# Walking Through a Designed Binder for a GCN5 Family Acetyltransferase

The target is a GCN5 family acetyltransferase, and the binder is a single chain of 80 residues.

Target sequence: MPNIELRTAGSRDIVRCAELLGELFSQEHEFIPDPQAQKRGLELVVDHPETGRVFVCVIDGKVEGMVMLLFTVSTFLGRKVALLEDMIVDPSWRARGIGTLLLRHAVSFAESEGFGRITLLTDRDNSAAQEFYQRAGFLFSSMRVMRKPVEVL

Starting binder sequence: SDEEARELAREYSRLVIEFNRLAREKGREPTPEERKTINVLKALIYEDSDEDEEQRFERIKRTIREAIEKLRRYIEELKR

This is the structural model for those sequences.
Amino acid sequence: MPNIELRTAGSRDIVRCAELLGELFSQEHEFIPDPQAQKRGLELVVDHPETGRVFVCVIDGKVEGMVMLLFTVSTFLGRKVALLEDMIVDPSWRARGIGTLLLRHAVSFAESEGFGRITLLTDRDNSAAQEFYQRAGFLFSSMRVMRKPVEVL
Amino acid sequence: SDEEARELAREYSRLVIEFNRLAREKGREPTPEERKTINVLKALIYEDSDEDEEQRFERIKRTIREAIEKLRRYIEELKR
Repeated sequence: MPNIELRTAGSRDIVRCAELLGELFSQEHEFIPDPQAQKRGLELVVDHPETGRVFVCVIDGKVEGMVMLLFTVSTFLGRKVALLEDMIVDPSWRARGIGTLLLRHAVSFAESEGFGRITLLTDRDNSAAQEFYQRAGFLFSSMRVMRKPVEVL
Repeated sequence: SDEEARELAREYSRLVIEFNRLAREKGREPTPEERKTINVLKALIYEDSDEDEEQRFERIKRTIREAIEKLRRYIEELKR
């Protein structure tokens, strides 16, 4: 059996995590992802642990999966809350429950740190993901997501 | 092998990018079959199977190859 470890990512993991993110975003967008943007984004979180946390699944010494929590606040709950982003597993390790390990680790962290809620966005057409999160206790929200691009020159 | 699955995943991802671009240019939503194909690799992230390593690798590679063939067909159809 492979040696599997769940841990928080450090600076040494950024390059490999950027590779995983590049694969993820290639499946979600109409343009090839920019690797430098992924590295910059990872640095913003990994190097500033008050902003969020990246968790990695290490298999036989190599990072093969990741998930990110980004921290914010609910004034209603009076607690920190988190956005779950960037759940990805290397294609060679899929269908082996790695997503479950990553999610359990992230939820355990949030509980131990007193977070009041975890929110995520998932594709309306990915029923496997939706069922997976529902089994883990996530509930669909009645709210709609709206976005405005912001351009600063 | 690991390398083969990764290479197949890269080709699959390239084809998804191309399909999404063309579908957007044509103002057309993916059909249910197309949506299933576009999500096939991401859906595997959320599975847990008790297959042995060899069976799992072969199933993943077969799944990706089938999706690649479908995507190539969908892209050809969109270009008409």

Everything below is computed, not measured: the structures come from a prediction model, and each effect was judged by comparing the interface scores the model gave before and after a change.

## Trial 1: L44A/E47D

Following L44A/E47D, the complex with the target was predicted to be less stable. Leu44, on the binder's helix 2, had packed against the target's Arg94, while its backbone paired with that of Ala95. Ala44 kept the backbone pairing but touched only Ala95. In the loop after the helix, Glu47 had packed on Ala95 and formed backbone hydrogen bonds with Arg96 and Gly97; Asp47 kept only the packing. The binder also shifted, and Arg6 lost its salt bridge to the target's Asp90. A smaller side chain at 44 probably covered Arg94 less well, though the two changes cannot be separated. The template stayed as it was.

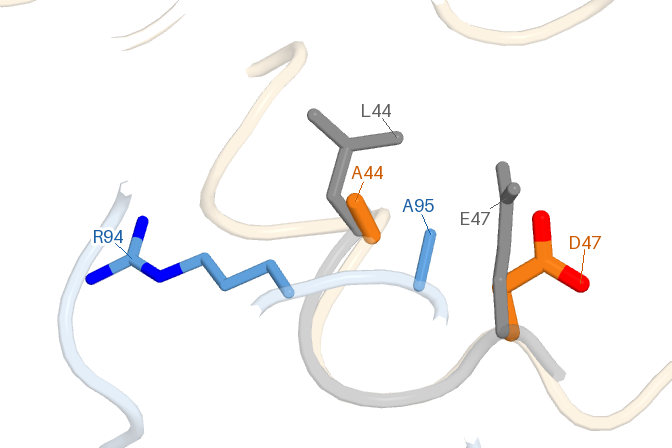
Close-up of L44A and E47D near the target's Arg94 and Ala95, with the old side chains gray, the new ones orange and the target's residues blue. These views use one predicted model apiece and draw its polar contacts as dashes; a bond that most other predictions lack is treated as absent in the text.

## Trial 2: Y46F/R59E

For Y46F/R59E, the model expected binding to fall. Tyr46, near the end of helix 2, had packed among the target's Met87, Ala129, Phe132 and Tyr133. Arg59, on helix 3, had only grazed Ala95. Neither new side chain could be placed with confidence, so the contacts do not explain the loss. Phenylalanine keeps the aromatic ring and drops only the hydroxyl, whereas R59E reverses a charge; which of them mattered is open. The template was unchanged.

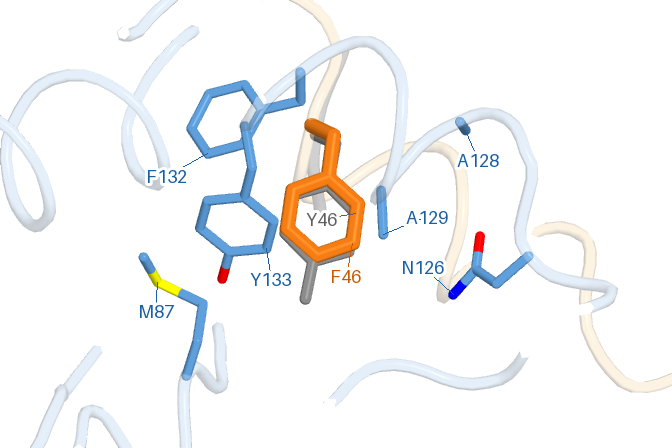
Close-up of Y46F beside the target's Met87, Ala129, Phe132 and Tyr133.

## Trial 3: Y46L/S49W

For the Y46L/S49W variant, binding to the target probably deteriorated, and by a large margin. Tyr46 was still the aromatic residue sitting among Met87, Ala129, Phe132 and Tyr133 of the target. Ser49, in the loop, contributed a backbone hydrogen bond with Ala95. The model gave no reliable position for either replacement. Leucine is greasy but has no aromatic ring, which may have suited this partly aromatic pocket poorly; the much bulkier tryptophan at 49 could equally have been to blame. Neither change was kept.

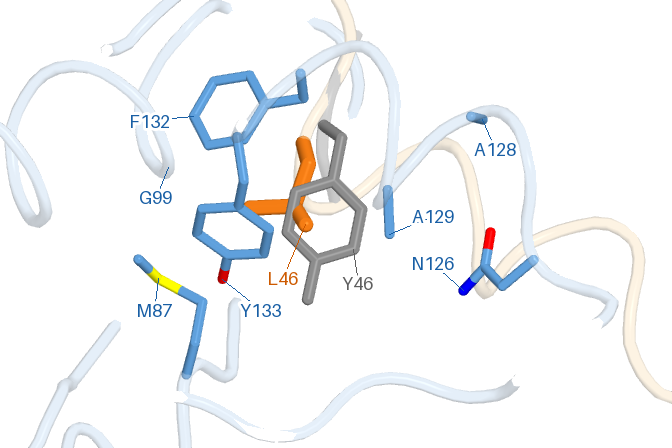
Close-up of Y46L beside the target's Met87, Ala129, Phe132 and Tyr133.

## Trial 4: S13N/I17M

After S13N/I17M, the binder likely bound about as before. Both positions lie on helix 1. Ser13 had touched the target's Ser26 and hydrogen-bonded to Gln27; Asn13 did the same and packed on Gln27 too. Ile17 had packed on Ser26, Glu30, Phe31 and Ile32, while Met17 held Ser26 and Ile32 and reached Pro33 instead of the other two. Each replacement kept the character of the original, one polar and one hydrophobic, which may be why little changed. With no gain predicted, the template kept Ser13 and Ile17.

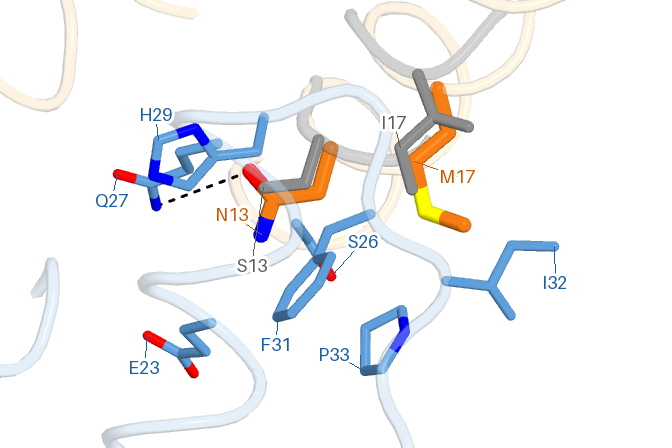
Close-up of S13N and I17M near the target's Ser26, Gln27, Phe31, Ile32 and Pro33.

## Trial 5: D2A/E53D

The thing to know about D2A/E53D is that it was predicted to strengthen the interaction with the target. At the start of helix 1, Asp2 had barely met the target's Ser92, and Ala2 did no more. On helix 3, Glu53 had made a salt bridge with Arg96, which the shorter Asp53 reduced to a slight touch. Those contacts alone would not suggest a gain. Elsewhere, the binder's Arg6 picked up a hydrogen bond to Ser92, which may have helped. Both changes entered the template.

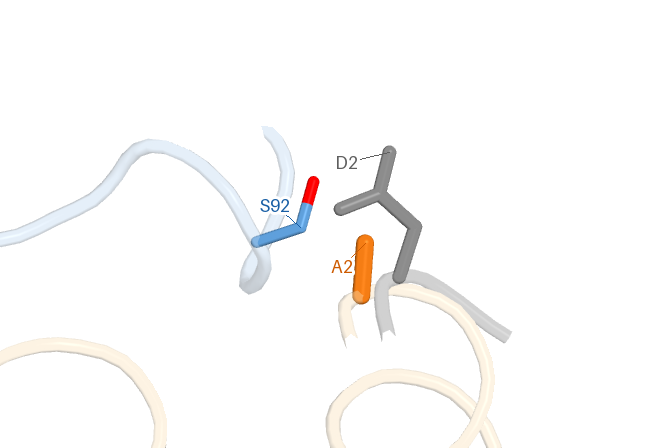
Close-up of D2A near the target's Ser92.

## Trial 6: A5V/Y46F

Following A5V/Y46F, the complex with the target was predicted to be more stable. Ala5, on helix 1, had made no steady contact; Val5 packed on the target's Pro91 and Ser92. Phe46 kept Tyr46's contacts with Met87, Ala129, Phe132 and Tyr133, losing only Ala128. In the loop, Asp48 now packed on Arg96, and the side chain of Ser49 hydrogen-bonded to the backbone of Ala95. Valine's larger hydrophobic surface probably helped beside Pro91, although the share due to each change is unknown. The template now carried Val5 and Phe46 as well.

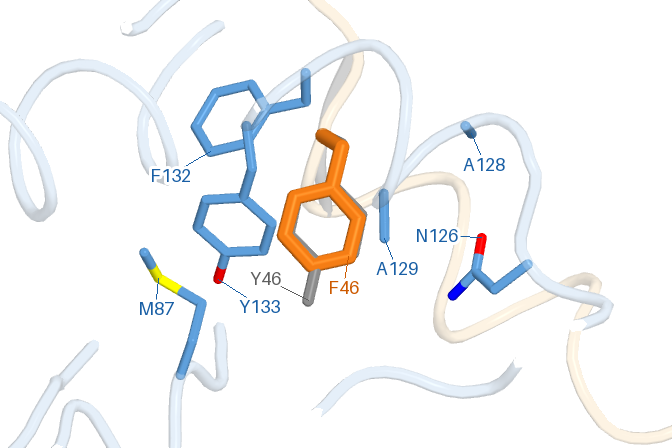
Close-up of Y46F beside the target's Met87, Ala129, Phe132 and Tyr133.

## Trial 7: L41R/I45Q

For L41R/I45Q, the model expected binding to fall a long way. These residues sit one turn apart on helix 2. Leu41 packed on the target's Arg94 and gave it a backbone hydrogen bond; Ile45 packed on Ile88, Val89 and Arg94. Neither new side chain could be placed reliably. A likely reason is polarity: a charged and a polar group replaced two hydrophobic ones, and Arg41 would also have brought positive charge towards Arg94. The template kept Leu41 and Ile45.

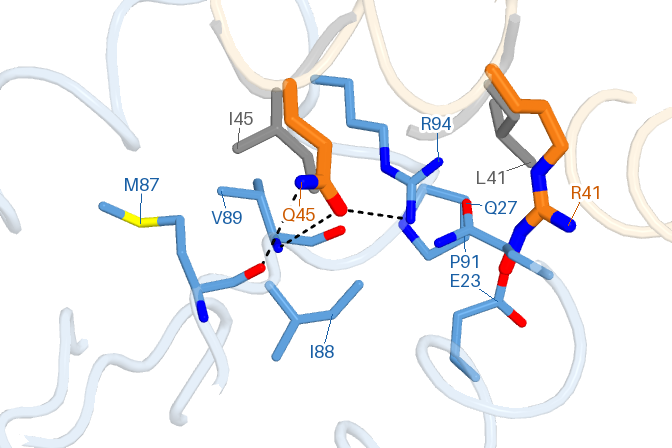
Close-up of L41R and I45Q near the target's Ile88, Val89 and Arg94.

## Trial 8: L41I/I60N

For the L41I/I60N variant, binding to the target probably deteriorated sharply. Yet Ile41 kept both of Leu41's contacts with Arg94. On helix 3, Ile60 had only brushed Pro91 and Arg94, while the side chain of Asn60 hydrogen-bonded to the backbone of Arg94. The visible losses were in the loop, where Glu47 gave up its backbone bond with the target's Arg96 and Asp48 no longer packed there. Those may have contributed, but the contacts do not account for so large a drop. The template was left alone.

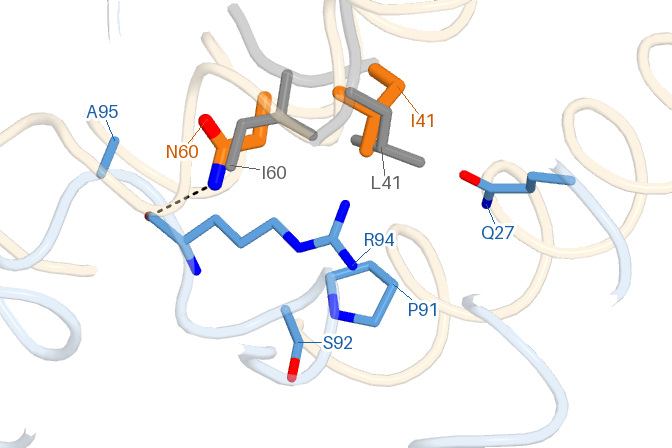
Close-up of L41I and I60N near the target's Pro91, Ser92 and Arg94.

## Trial 9: L41Q/R56L

After L41Q/R56L, the binder was predicted to bind more loosely. Gln41 kept the backbone hydrogen bond to the target's Arg94 but lost the packing. Arg56, on helix 3, had hydrogen-bonded through its side chain to the backbones of Ser92 and Arg94 and packed on Ala95 and Arg96. Leu56 retained only Arg96. Leucine's side chain cannot form hydrogen bonds, which probably cost something here, though L41Q may have added to the loss. Both original residues stayed.

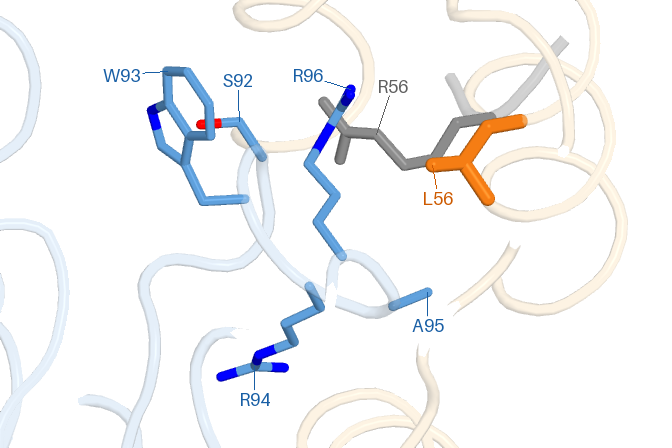
Close-up of R56L near the target's Ser92, Arg94, Ala95 and Arg96.

## Trial 10: L41V/I60Y

The thing to know about L41V/I60Y is that it was predicted to weaken the interaction with the target severely. Val41 barely reached Arg94, and the backbone hydrogen bond there was gone. Tyr60, by contrast, packed on the target's Pro91 and Arg94 and hydrogen-bonded to the backbone of Pro91. Meanwhile Val5 lost Pro91, and Glu47 lost its backbone bond with Arg96. The new contacts at 60 apparently did not make up for those losses. The template did not change.

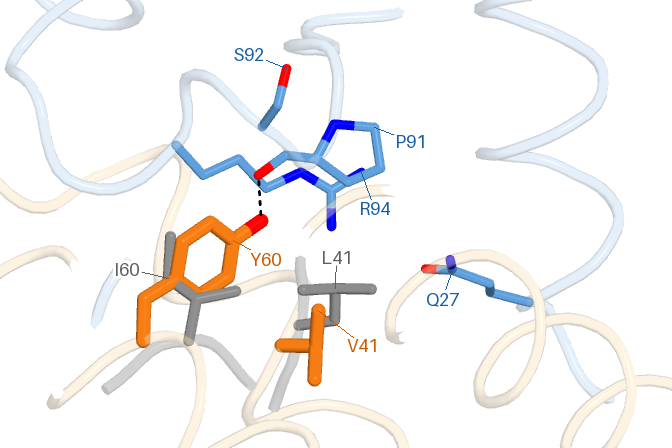
Close-up of L41V and I60Y near the target's Pro91, Ser92 and Arg94.

## Trial 11: A2R/F57L

Following A2R/F57L, the complex with the target was predicted to be more stable. Where Ala2 had barely touched Ser92, Arg2 packed on the target's Ser92 and Trp93 and hydrogen-bonded to the backbone of Ser92, despite lying near the like-charged Arg96. On helix 3, Leu57 packed on Ser92 just as Phe57 had. Arg6 also gained a salt bridge with Glu64. The long, polar arginine probably accounts for the new contacts at position 2, but its share of the gain was not isolated. Arg2 and Leu57 joined the template.

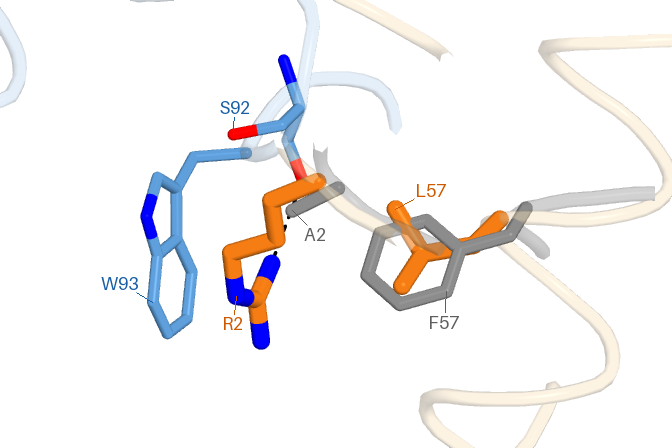
Close-up of A2R and F57L near the target's Ser92 and Trp93.

## Trial 12: S13N/K42M

For S13N/K42M, the model expected binding to hold. Asn13 hydrogen-bonded to the target's Glu23 where Ser13 had bonded to Gln27, and it packed on Ser26 and Gln27. On helix 2, Lys42 had made a salt bridge with Glu28; Met42 gave that up and packed on Leu24 and Ile88. Hydrophobic contact may simply have offset the lost charge pair. The template kept Ser13 and Lys42.

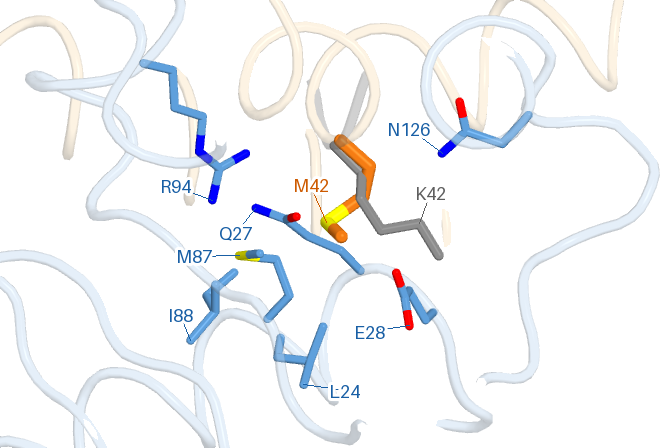
Close-up of K42M near the target's Leu24, Glu28 and Ile88.

## Trial 13: S13N/V16I

For the S13N/V16I variant, binding to the target probably persisted unchanged. Asn13 kept the hydrogen bond to Gln27 and added packing on Ser26. Ile16, also on helix 1, packed on Gln27 as Val16 had. Farther along the helix, Asn20 met the target's His29, while Arg24 lost its salt bridge with Glu30. Both replacements were close in character to the originals, which fits the small effect. Neither was carried forward.

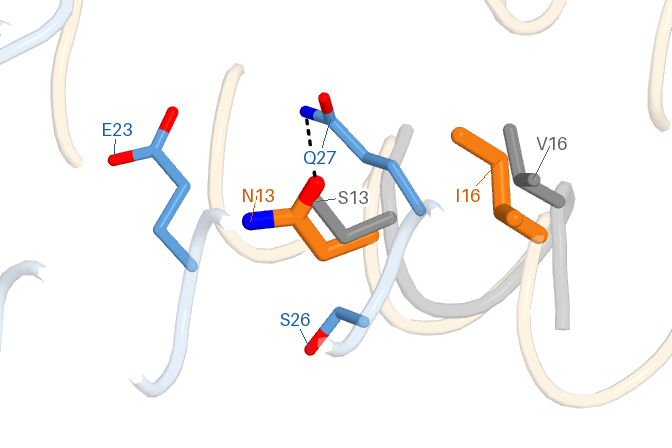
Close-up of S13N and V16I near the target's Glu23, Ser26 and Gln27.

## Trial 14: K42S/E47V

After K42S/E47V, the binder was predicted to bind far more loosely. Lys42 had its salt bridge with the target's Glu28, and Glu47 packed on Ala95 and made backbone hydrogen bonds with Arg96 and Gly97. The model could not settle either new side chain. Valine at 47 removes a negative charge close to Arg96, a plausible cost, but the contacts cannot say which change did the damage. The template stood.

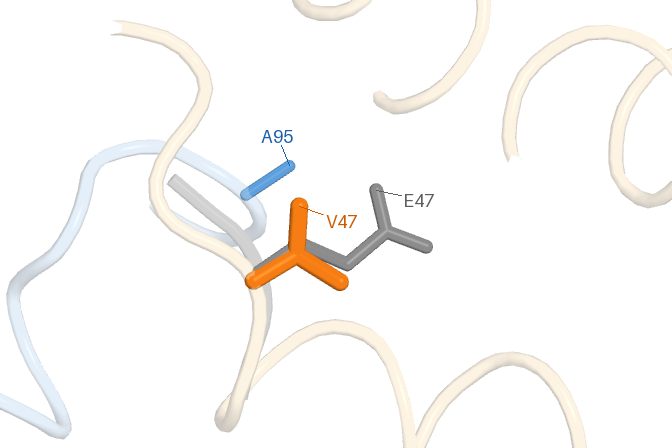
Close-up of E47V near the target's Ala95.

## Trial 15: R6Y/R56S

The thing to know about R6Y/R56S is that it was predicted to weaken the interaction with the target greatly. Arg6, on helix 1, had formed salt bridges with Glu64 and Asp90 and a hydrogen bond to Ser92. Tyr6 hydrogen-bonded to Asp90 and Ser92 but, being uncharged, could form no salt bridge. Ser56 touched only Arg96, losing Arg56's hydrogen bonds to the backbones of Ser92 and Arg94. Either loss could have contributed. Both arginines stayed in the template.

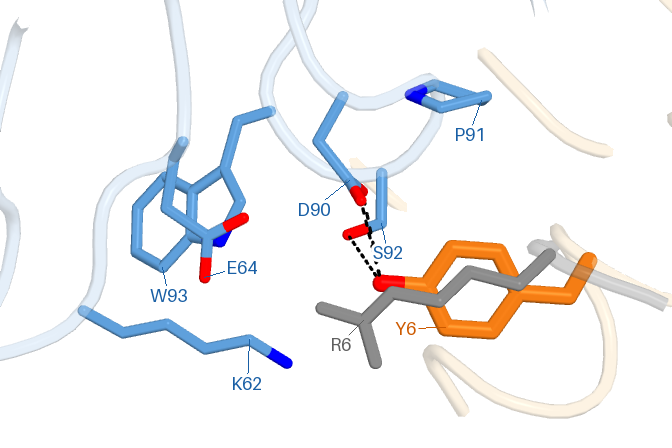
Close-up of R6Y near the target's Glu64, Asp90 and Ser92.

## Trial 16: Y12S/R56W

Following Y12S/R56W, the complex with the target was predicted to be far less stable. Tyr12, on helix 1, had packed on the target's Gln27; Ser12 made no steady contact, probably because it is so much smaller. Trp56 packed on Ala95 but made none of Arg56's hydrogen bonds. Arg24 also lost its salt bridge with Glu30, and Leu41 its packing on Arg94. The blame cannot be divided between the two changes, and neither was kept.

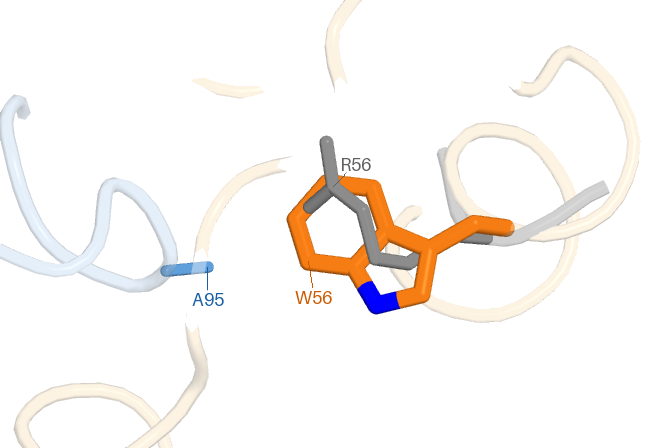
Close-up of R56W near the target's Ala95, with the old binder laid onto the new pose.

## Trial 17: K42Q/L44E

For K42Q/L44E, the model expected binding to fall steeply. Gln42 lost the salt bridge with Glu28 and only grazed its neighbors on the target. Glu44 still packed on Arg94 and kept the backbone pairing with Ala95, so nothing at 44 explains the result. On helix 1, Ser13 lost its hydrogen bond to Gln27 and Arg24 its salt bridge with Glu30; these losses may have contributed. The template remained the design from Trial 11.

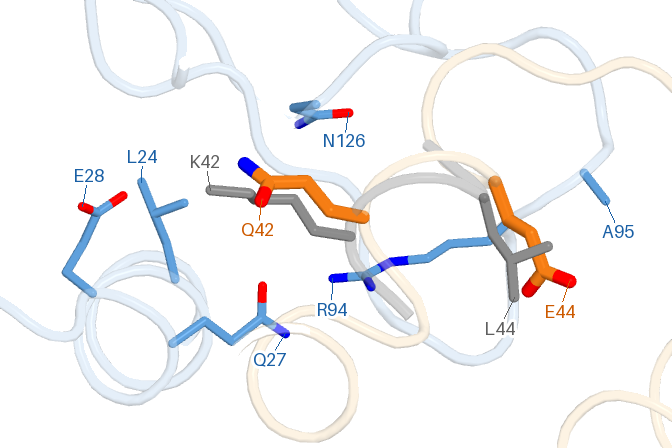
Close-up of K42Q and L44E near the target's Glu28, Arg94 and Ala95.

## What this target wants from a binder

The overall best is therefore the Trial 11 design, which carries D2R, A5V, Y46F, E53D and F57L and is predicted to bind far better than the start.

Final binder sequence: SREEVRELAREYSRLVIEFNRLAREKGREPTPEERKTINVLKALIFEDSDEDDEQRLERIKRTIREAIEKLRRYIEELKR

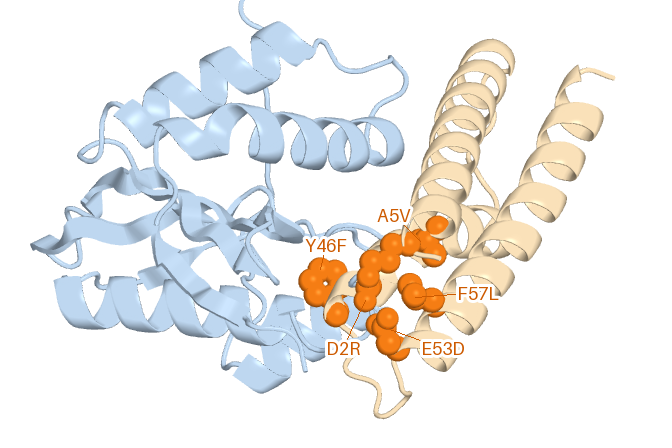
The whole final complex, with the target pale blue, the binder pale orange and the side chains that differ from the start shown as orange spheres.

The predictions favor a hydrophobic face on helix 2. Position 46 favors an aromatic ring among the target's Met87, Ala129, Phe132 and Tyr133: phenylalanine is in the best design, and leucine fared badly alongside S49W. Leucine at 41 and isoleucine at 45 look worth keeping. Isoleucine, valine, glutamine and arginine at 41 all came with predicted losses, though never alone. Leu44 is also best left, with less certainty about why.

Around the target's Ser92, the predictions favor arginine at 2, valine at 5 and either leucine or phenylalanine at 57. Arg6 suits the acidic Glu64 and Asp90. Arg56 reaches the backbones of Ser92 and Arg94, and leucine, serine and tryptophan there all accompanied predicted losses.

The loop at 47 to 49 pairs through its backbone with the target's Ala95 to Gly97, so changes there call for caution. Helix 1 looks more forgiving: asparagine at 13, isoleucine at 16 and methionine at 17 were all predicted to be neutral. Position 42 tolerated methionine, but serine and glutamine appeared only in variants that fell far.

What to avoid, on these predictions, is polar or charged groups in place of Leu41 and Ile45, and the loss of the arginines at 6 and 56. Because every trial paired two changes, each of these lessons would be firmer if the changes were tested singly.